The target was bacterial L-rhamnose 1-epimerase.

Target sequence: MSPRAPQRHAFVVGVRPEHRERYLDLHRAVWPQVEQTLREANITNYSIFLTGDTLFAYYEYVGDDHEADLARVAADPVSQEWWTHTDPCQRRIAEERVPGALWQPIDEIWHLS

Starting nanobody sequence: EVQLLESGGGEVQPGGSLRLSCAASGFFSKYDLLSWYRQAPGKQREWVSVIVGDDVTFYAESVKGRFTISRDNAKNTLYLQMSSLRAEDTAVYYCAKRLYFPFSLSDEYWGQGTLVTVKP

Computed backbone of the complex, before any changes:
Amino acid sequence: MSPRAPQRHAFVVGVRPEHRERYLDLHRAVWPQVEQTLREANITNYSIFLTGDTLFAYYEYVGDDHEADLARVAADPVSQEWWTHTDPCQRRIAEERVPGALWQPIDEIWHLS
Amino acid sequence: EVQLLESGGGEVQPGGSLRLSCAASGFFSKYDLLSWYRQAPGKQREWVSVIVGDDVTFYAESVKGRFTISRDNAKNTLYLQMSSLRAEDTAVYYCAKRLYFPFSLSDEYWGQGTLVTVKP
């Protein structure tokens, strides 16, 4: 008895059609240091799915302080450099729950464990 | 468009203290990554500190224990409390703002900088 149940998080963002192949190429070999930073932030089961020009992301959080762990990822210089390659491929969606952000959170309406 | 304005720089003796302020024209959000950078003459700009949310903070090793970053959301102001100042802290200090969420960054907005001089 001890592990917290995973917190589930899901998001959407657009992909720019002219940069779709670049985005896919980048994700064939995500930098190992970026992956390690995510693991150290207690992020697991992280997937990005694509349909049309829409990207969906899903991850589970298994740590004790989600906001603090996200802040550690945000402050990591290697992760920031990685995002200078991926962010230009993405496109803001029309409905922004987080104004100005690329990824937008979406609601979980049902779960089966 | 967000405007950022630093103030509080000046001359100080070694071992002294200063408090820098960065006033924003818009509201801060919990998704803002608010940072201080500095640039000494002839050097590249370097990161100093960041605050995410109300109290999640990180510091460059060279300033850890001497500098404290904080924010006042009611005043839309970011602060850097500097103590035990050394000659190597002499630089123009810049505040910066960007959104992150969760693993992406917006364009960064910068202030014009405020000069801190620690006398020899």
């Amino acid at each position: 008895m001890s592990p917290r149940a995973p917190q589930r998080h899901a998001f959407v963002v657009g992909v720019r059609p002219e940069h779709r192949e670049r985005y896919l190429d980048l994700h064939r070999a995500v930098w190992p240091q970026v992956e390690q930073t995510l693991r150290e932030a207690n992020i697991t089961n992280y997937s990005i799915f694509l349909t049309g020009d829409t990207l969906f992301a899903y991850y589970e959080y298994v740590g004790d302080d989600h906001e603090a762990d996200l802040a550690r990822v945000a402050a990591d210089p290697v992760s920031q450099e990685w995002w200078t390659h991926t962010d230009p491929c993405q496109r803001r969606i029309a409905e922004e729950r987080v104004p100005g952000a690329l990824w937008q959170p979406i609601d979980e309406i049902w779960h089966l464990s | 468009e967000v405007q950022l304005l630093e103030s509080g720089g000046g001359e100080v003796q070694p071992g002294g203290s200063l408090r820098l302020s960065c006033a924003a024209s818009g509201f801060f959000s919990k998704y803002d990554l608010l940072s201080w950078y500095r640039q000494a003459p002839g050097k590249q700009r370097e990161w100093v500190s960041v605050i995410v949310g109300d109290d999640v903070t990180f510091y460059a090793e060279s300033v850890k224990g001497r500098f404290t970053i904080s924010r006042d959301n009611a005043k839309n102001t970011l602060y850097l409390q500097m103590s035990s100042l050394r000659a190597e802290d002499t630089a123009v200090y810049y505040c910066a703002k960007r959104l992150y969420f969760p693993f992406s960054l917006s364009d960064e907005y910068w202030g014009q900088g405020t000069l801190v001089t620690v006398k020899p």

All structures and binding effects here were computed, so read them as predictions rather than measurements.

## Trial 1: Tyr31Phe+Leu33Ile

The starting nanobody was the first template, the running best on which mutations were made. In its first binding loop, CDR1, Tyr31 touched target Val98 and Leu33 touched target Ala74. Following Tyr31Phe+Leu33Ile, predicted affinity decreased relative to the template. Ile33 still met Ala74, but Phe31 had no lasting partner. That loss may have mattered, though neither mutation was tested alone.

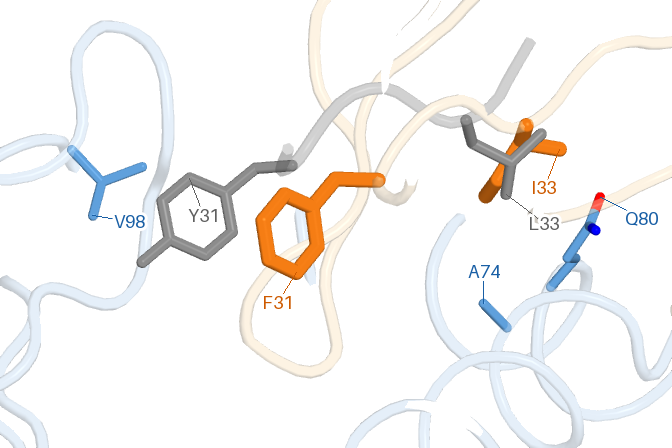
Tyr31Phe+Leu33Ile, with old side chains in gray, new ones in orange, and target Ala74, Gln80 and Val98 in blue. Each close-up shows one of several predicted models, with close polar atoms joined by dashes; the text counts only contacts that most of the models share.

## Trial 2: Phe103Leu

Binder Phe103, in CDR3, sat among target Leu38, Ile43, Tyr46, Tyr59, Leu70, Val73 and Trp83, its backbone hydrogen-bonded to Trp83. The Phe103Leu variant's predicted binding fell far short of the template's. No reliable bound arrangement emerged. Leucine is hydrophobic too, but probably could not fill this pocket like an aromatic ring.

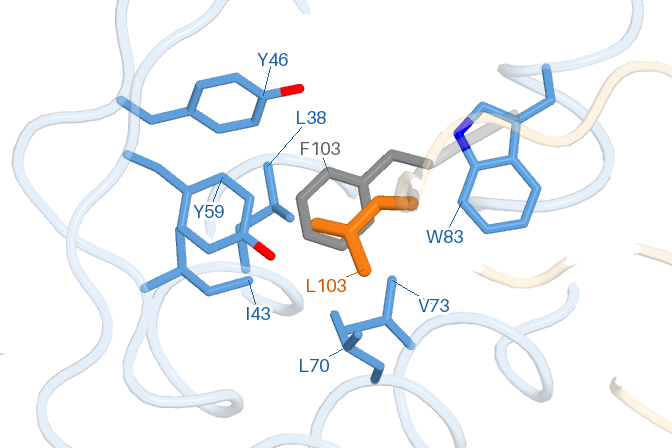
Phe103Leu with target Leu38, Ile43, Tyr46, Tyr59, Leu70, Val73 and Trp83.

## Trial 3: Leu99Ala

Leu99 in CDR3 rested against target Gly100. Compared with the template, the binder carrying Leu99Ala showed a loss of predicted affinity. Ala99 met target Ala101 instead, while binder Phe101 reached target Leu70 and binder Ser106 reached Gly100. These additions apparently did not make up for leucine's larger nonpolar surface.

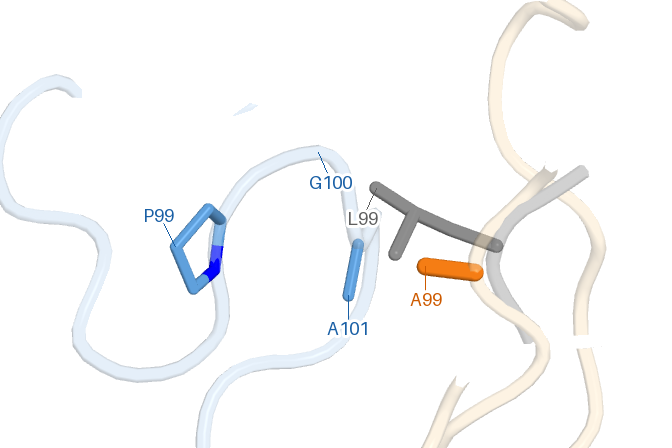
Leu99Ala beside target Pro99, Gly100 and Ala101.

## Trial 4: Val56Ile+Phe101Gly

Val56 in CDR2 touched target Ala71, and Phe101 in CDR3 lay against target Phe11, Val98, Ala101 and Pro105. The short version for Val56Ile+Phe101Gly: much worse predicted binding than the template. The binder could not be placed with confidence. Losing the ring was a plausible cause, but this trial could not separate the mutations.

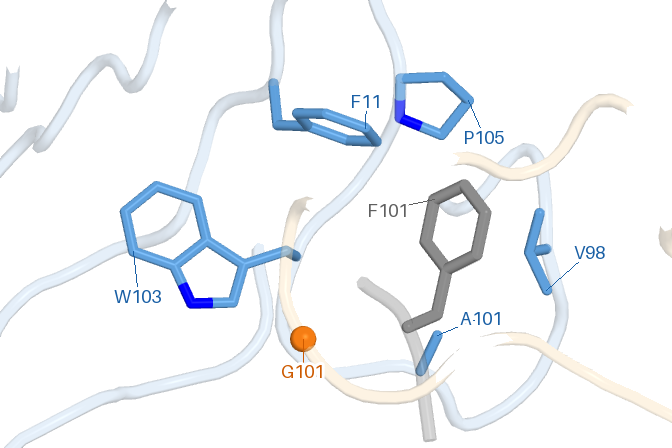
Phe101Gly with target Phe11, Val98, Ala101, Trp103 and Pro105.

## Trial 5: Leu105His

Leu105 in CDR3 leaned on target Gln80 and Trp83, with a backbone hydrogen bond to target Asp87. For the Leu105His variant, modeled binding was far weaker than the template's. Its position on the target was uncertain. A polar ring probably suited this helical surface less well than leucine did.

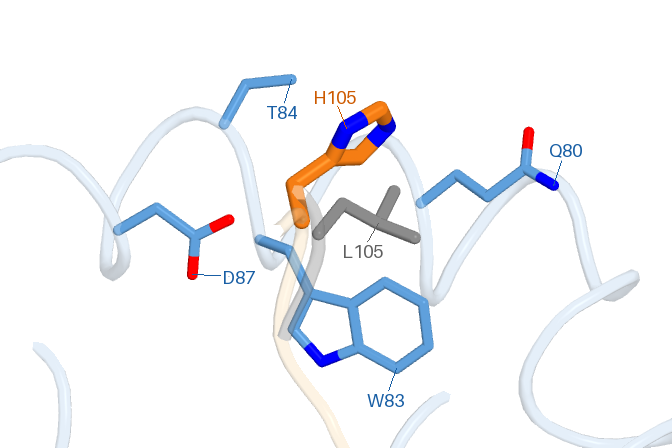
Leu105His near target Gln80, Trp83, Thr84 and Asp87.

## Trial 6: Phe101Gly

This mutation removed only the binder ring that touched target Phe11, Val98, Ala101 and Pro105. Following Phe101Gly, predicted affinity dropped sharply from the template's. Again there was no dependable complex, so Val56Ile was not needed for a large loss. Glycine likely left a gap and loosened CDR3.

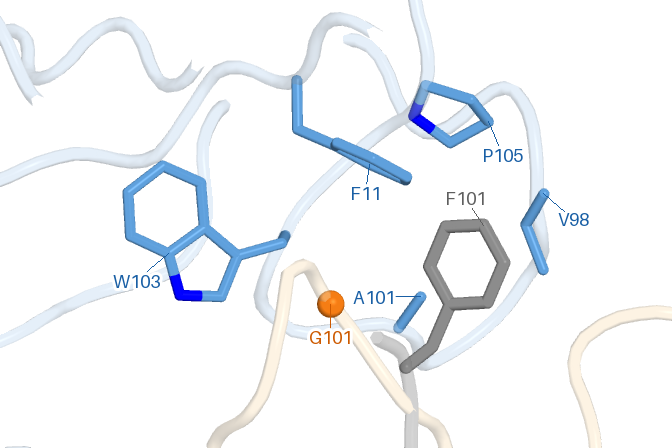
Phe101Gly alone, with target Phe11, Val98, Ala101, Trp103 and Pro105.

## Trial 7: Tyr100Leu

Tyr100 in CDR3 contacted Ala74 on a target helix. The Tyr100Leu variant's computed binding underperformed the template by a wide margin. Its contacts could not be trusted, but tyrosine's broad ring may have covered the helix or braced CDR3 in a way leucine could not.

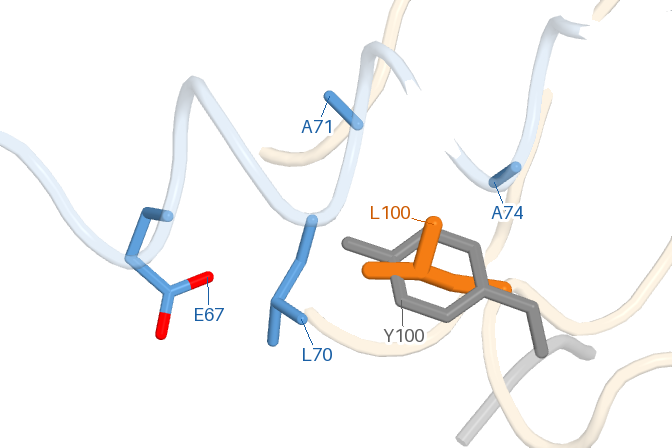
Tyr100Leu laid onto the earlier design's pose, with target Glu67, Leu70, Ala71 and Ala74.

## Trial 8: Phe103Ile+Ser104Arg

Binder Phe103 filled the hydrophobic pocket, while its neighbor Ser104 touched target Leu102. Against the template, the binder carrying Phe103Ile+Ser104Arg showed a large loss of predicted affinity. No convincing fit was found. An underfilled pocket, a crowded arginine or both could have been responsible.

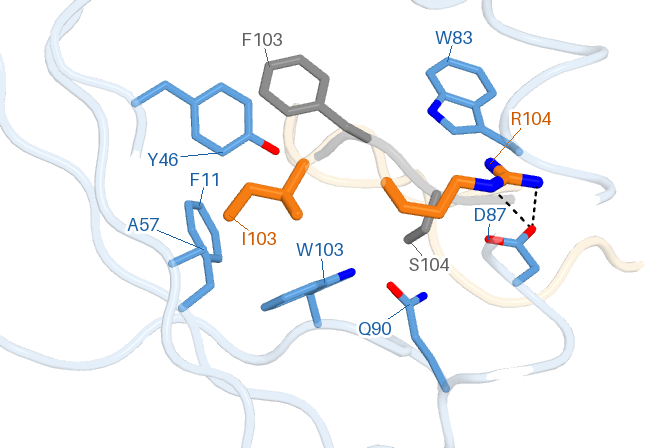
Phe103Ile+Ser104Arg among target residues including Phe11, Tyr46, Trp83, Asp87 and Trp103.

## Trial 9: Pro102Leu+Ser104His

In CDR3, Pro102 lay against target Phe11 and Trp103, and Ser104 against target Leu102. The prediction for Pro102Leu+Ser104His, in short: likely worse binding than the template. Binder Leu102 kept proline's partners, and His104 touched target Asp87, Ala101 and Leu102, hydrogen-bonding to Asp87. However, binder Leu105 lost its backbone bond to Asp87. That exchange, or losing proline's rigidity, may have outweighed the added contacts.

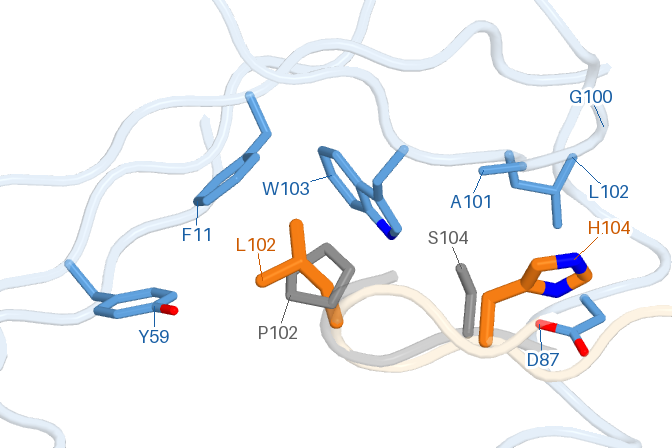
Pro102Leu+Ser104His with target residues including Phe11, Asp87, Ala101, Leu102 and Trp103.

## Trial 10: Phe101Arg

Binder Phe101 occupied the nonpolar patch around target Phe11 and Val98. With Phe101Arg, binding was predicted to be far weaker than the template's. The complex was poorly defined. Since glycine had also fared badly, the patch seemed to need hydrophobic bulk, which a long, charged side chain supplies poorly.

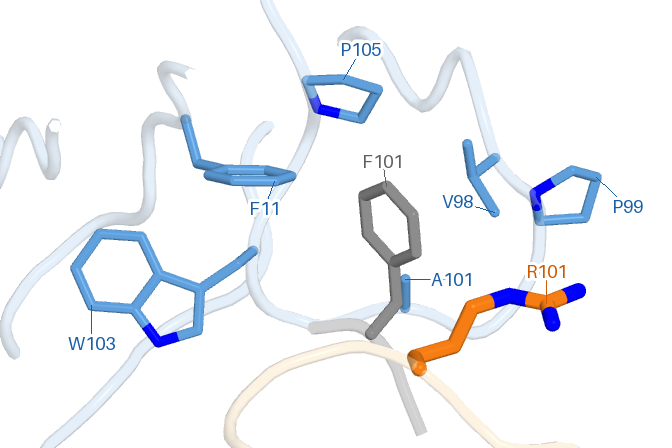
Phe101Arg with target Phe11, Val98, Pro99, Ala101, Trp103 and Pro105.

## Trial 11: Phe103Ser

Binder Phe103 reached the pocket lined by target Tyr46, Tyr59, Trp83 and their aliphatic neighbors. After Phe103Ser, expected affinity decreased steeply relative to the template. No trustworthy placement emerged. Small, polar serine presumably left the pocket empty, and the leucine result suggested that shape mattered alongside hydrophobicity.

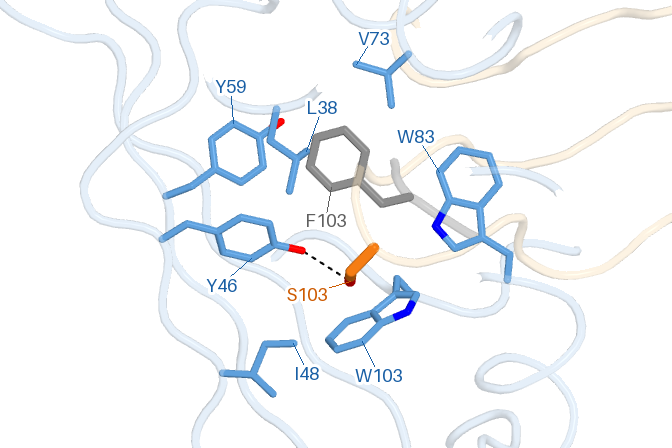
Phe103Ser with target residues including Leu38, Tyr46, Tyr59, Val73 and Trp83.

## Trial 12: Ser104Phe

Binder Ser104 sat against Leu102 in a target loop. The Ser104Phe variant's predicted binding trailed far behind the template's. Its bound geometry was unclear. Every variant with a larger residue here had lost ground, suggesting limited room, although only this one isolated the position.

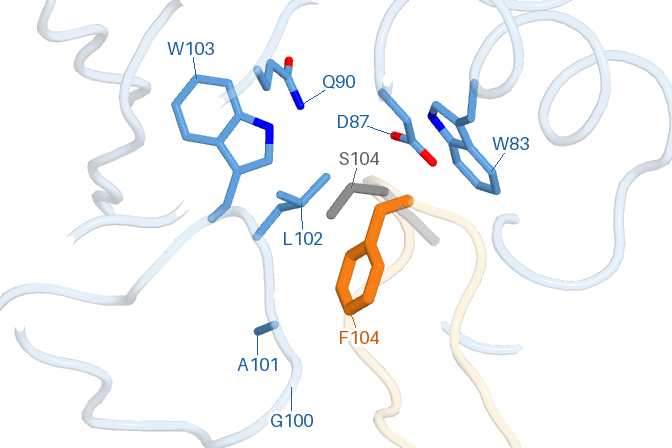
Ser104Phe with target residues including Trp83, Asp87, Gln90 and Leu102.

## Trial 13: Tyr31Lys

Tyr31 in CDR1 touched target Val98. In comparison to the template, the binder carrying Tyr31Lys lost predicted affinity. Lys31 found no stable partner, binder Val56 left target Ala71, and binder Phe101 left target Pro105. As phenylalanine had also disengaged here, tyrosine may have helped seat the binder. No mutation had been carried forward so far.

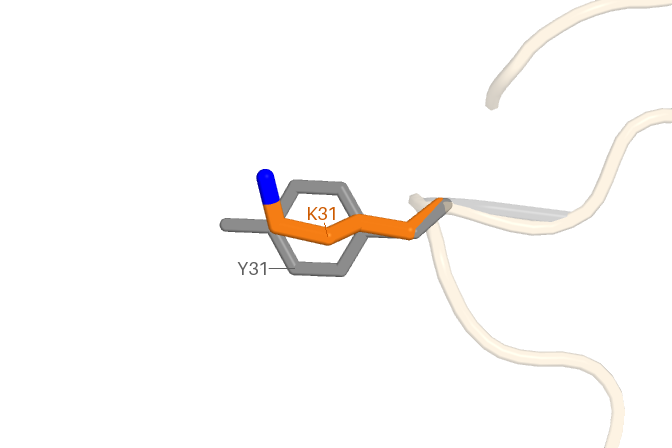
Tyr31Lys, with the old binder laid onto the new pose and no target residue close enough to draw.

## Trial 14: Val52Ala+Glu108Pro

Val52 in CDR2 touched target Ala71, while Glu108 in CDR3 made no consistent target contact. The short version for Val52Ala+Glu108Pro: better predicted binding, making this the new template. Ala52 still touched Ala71 and Pro108 remained unengaged, so the contacts did not explain the gain. Alanine might have eased the fit, or proline stiffened the loop, but neither could be credited alone.

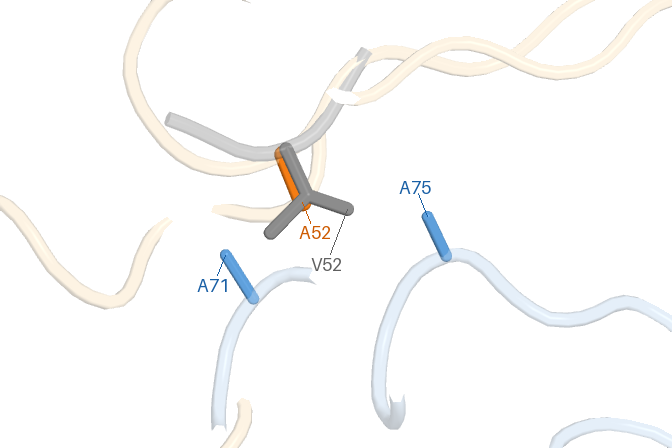
Val52Ala with target Ala71 and Ala75, the old binder laid onto the new pose.

## Trial 15: Leu105Tyr

Binder Leu105 still contacted target Gln80 and Trp83, its backbone bonded to target Asp87. For the Leu105Tyr variant, computed binding was far weaker than the new template's. Tyr105 kept those interactions and added a hydrogen bond to the backbone of target Ala74, but binder Val56 lost target Ala71. These changes hardly explained so large a drop, though tyrosine, like histidine, may have been an awkward shape here.

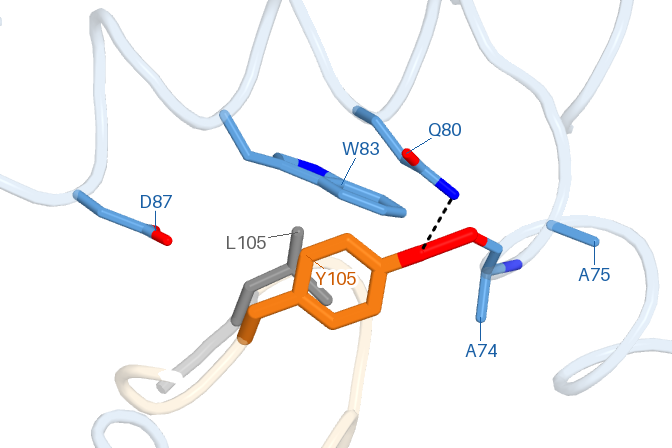
Leu105Tyr with target Ala74, Ala75, Gln80, Trp83 and Asp87.

## Trial 16: Tyr100Leu

In this template, binder Tyr100 spanned target Leu70, Ala71 and Ala74. Following Tyr100Leu, predicted affinity fell far below the template's. The binder again lacked a credible placement. The same result in both backgrounds supported a need for a broad ring against this helix.

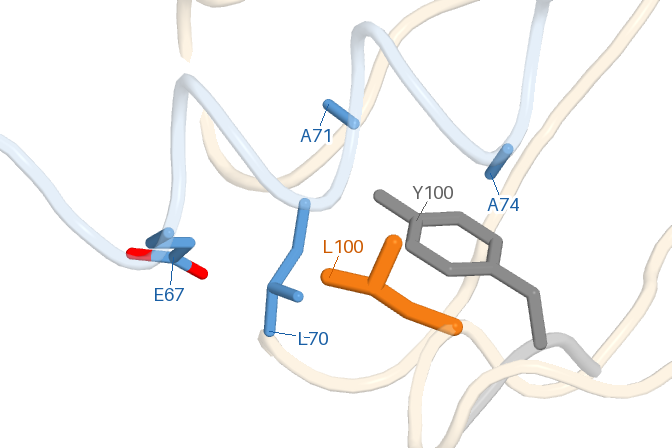
Tyr100Leu with target Glu67, Leu70, Ala71 and Ala74.

## Trial 17: Asp54Glu

Asp54 in CDR2 had no persistent target partner. The Asp54Glu variant's predicted binding outperformed the template, and the mutation was kept. Glu54, longer but equally charged, had no steady partner either. Elsewhere, binder Pro102 gained target Tyr59, while binder Val50 lost target Ala75. The benefit may have come from a small shift in seating, but its cause was unclear.

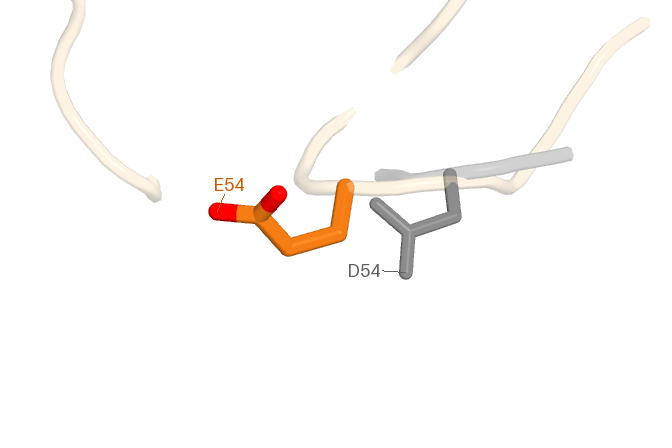
Asp54Glu, with no target residue near enough to draw.

## Trial 18: Phe58Asn

Phe58 in CDR2 rested on target Ala75. Compared with the template, the binder carrying Phe58Asn gained predicted affinity and took its place. Asn58 hydrogen-bonded to the backbone of Ala75, binder Val50 regained contact with that residue, and framework Trp47 met target Pro77. The smaller amide probably satisfied an exposed backbone group while letting its neighbors approach.

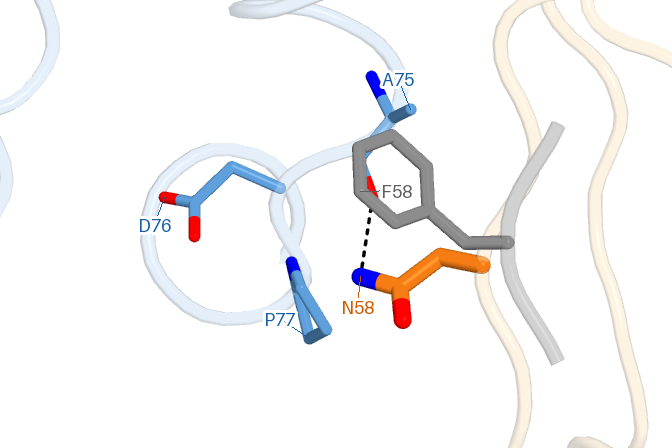
Phe58Asn with target Ala75, Asp76 and Pro77.

## The final design and what the predictions favor

The best design carried Val52Ala+Asp54Glu+Phe58Asn+Glu108Pro. Its predicted binding was far better than the starting nanobody's, and its interface was modeled with confidence.

Final sequence: EVQLLESGGGEVQPGGSLRLSCAASGFFSKYDLLSWYRQAPGKQREWVSVIAGEDVTNYAESVKGRFTISRDNAKNTLYLQMSSLRAEDTAVYYCAKRLYFPFSLSDPYWGQGTLVTVKP

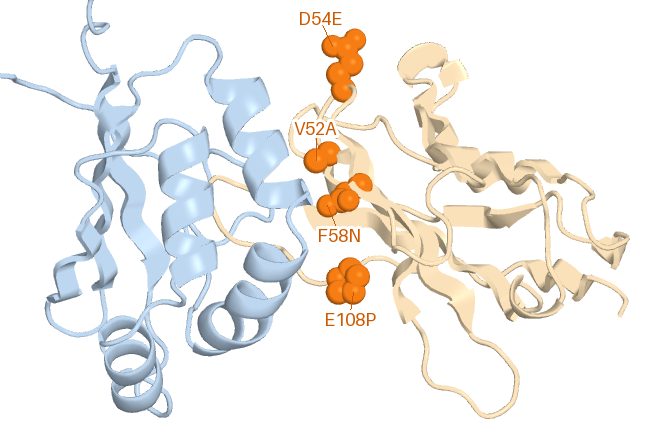
The final complex, with the target in pale blue, the binder in pale orange and side chains that differ from the start as orange spheres.

The predictions favored an interface carried by a largely hydrophobic CDR3. That meant aromatic rings at binder Phe103 for the pocket around target Tyr59 and Trp83, at binder Phe101 for the patch around target Phe11, and at binder Tyr100 for the helix bearing target Ala74. Around those rings, they preferred leucines at binder positions 99 and 105, a small serine at 104 and, less certainly, proline at 102.

Outside CDR3, they favored keeping binder Tyr31, which hydrogen-bonded to target Glu67 in the final model, and placing a compact polar asparagine at binder position 58. Binder Glu54 and the Ala52 and Pro108 pair also helped, for less evident reasons. The changes to avoid were removing the CDR3 aromatic rings, shrinking Leu99, enlarging Ser104 and putting histidine or tyrosine at 105, even when a new hydrogen bond was on offer.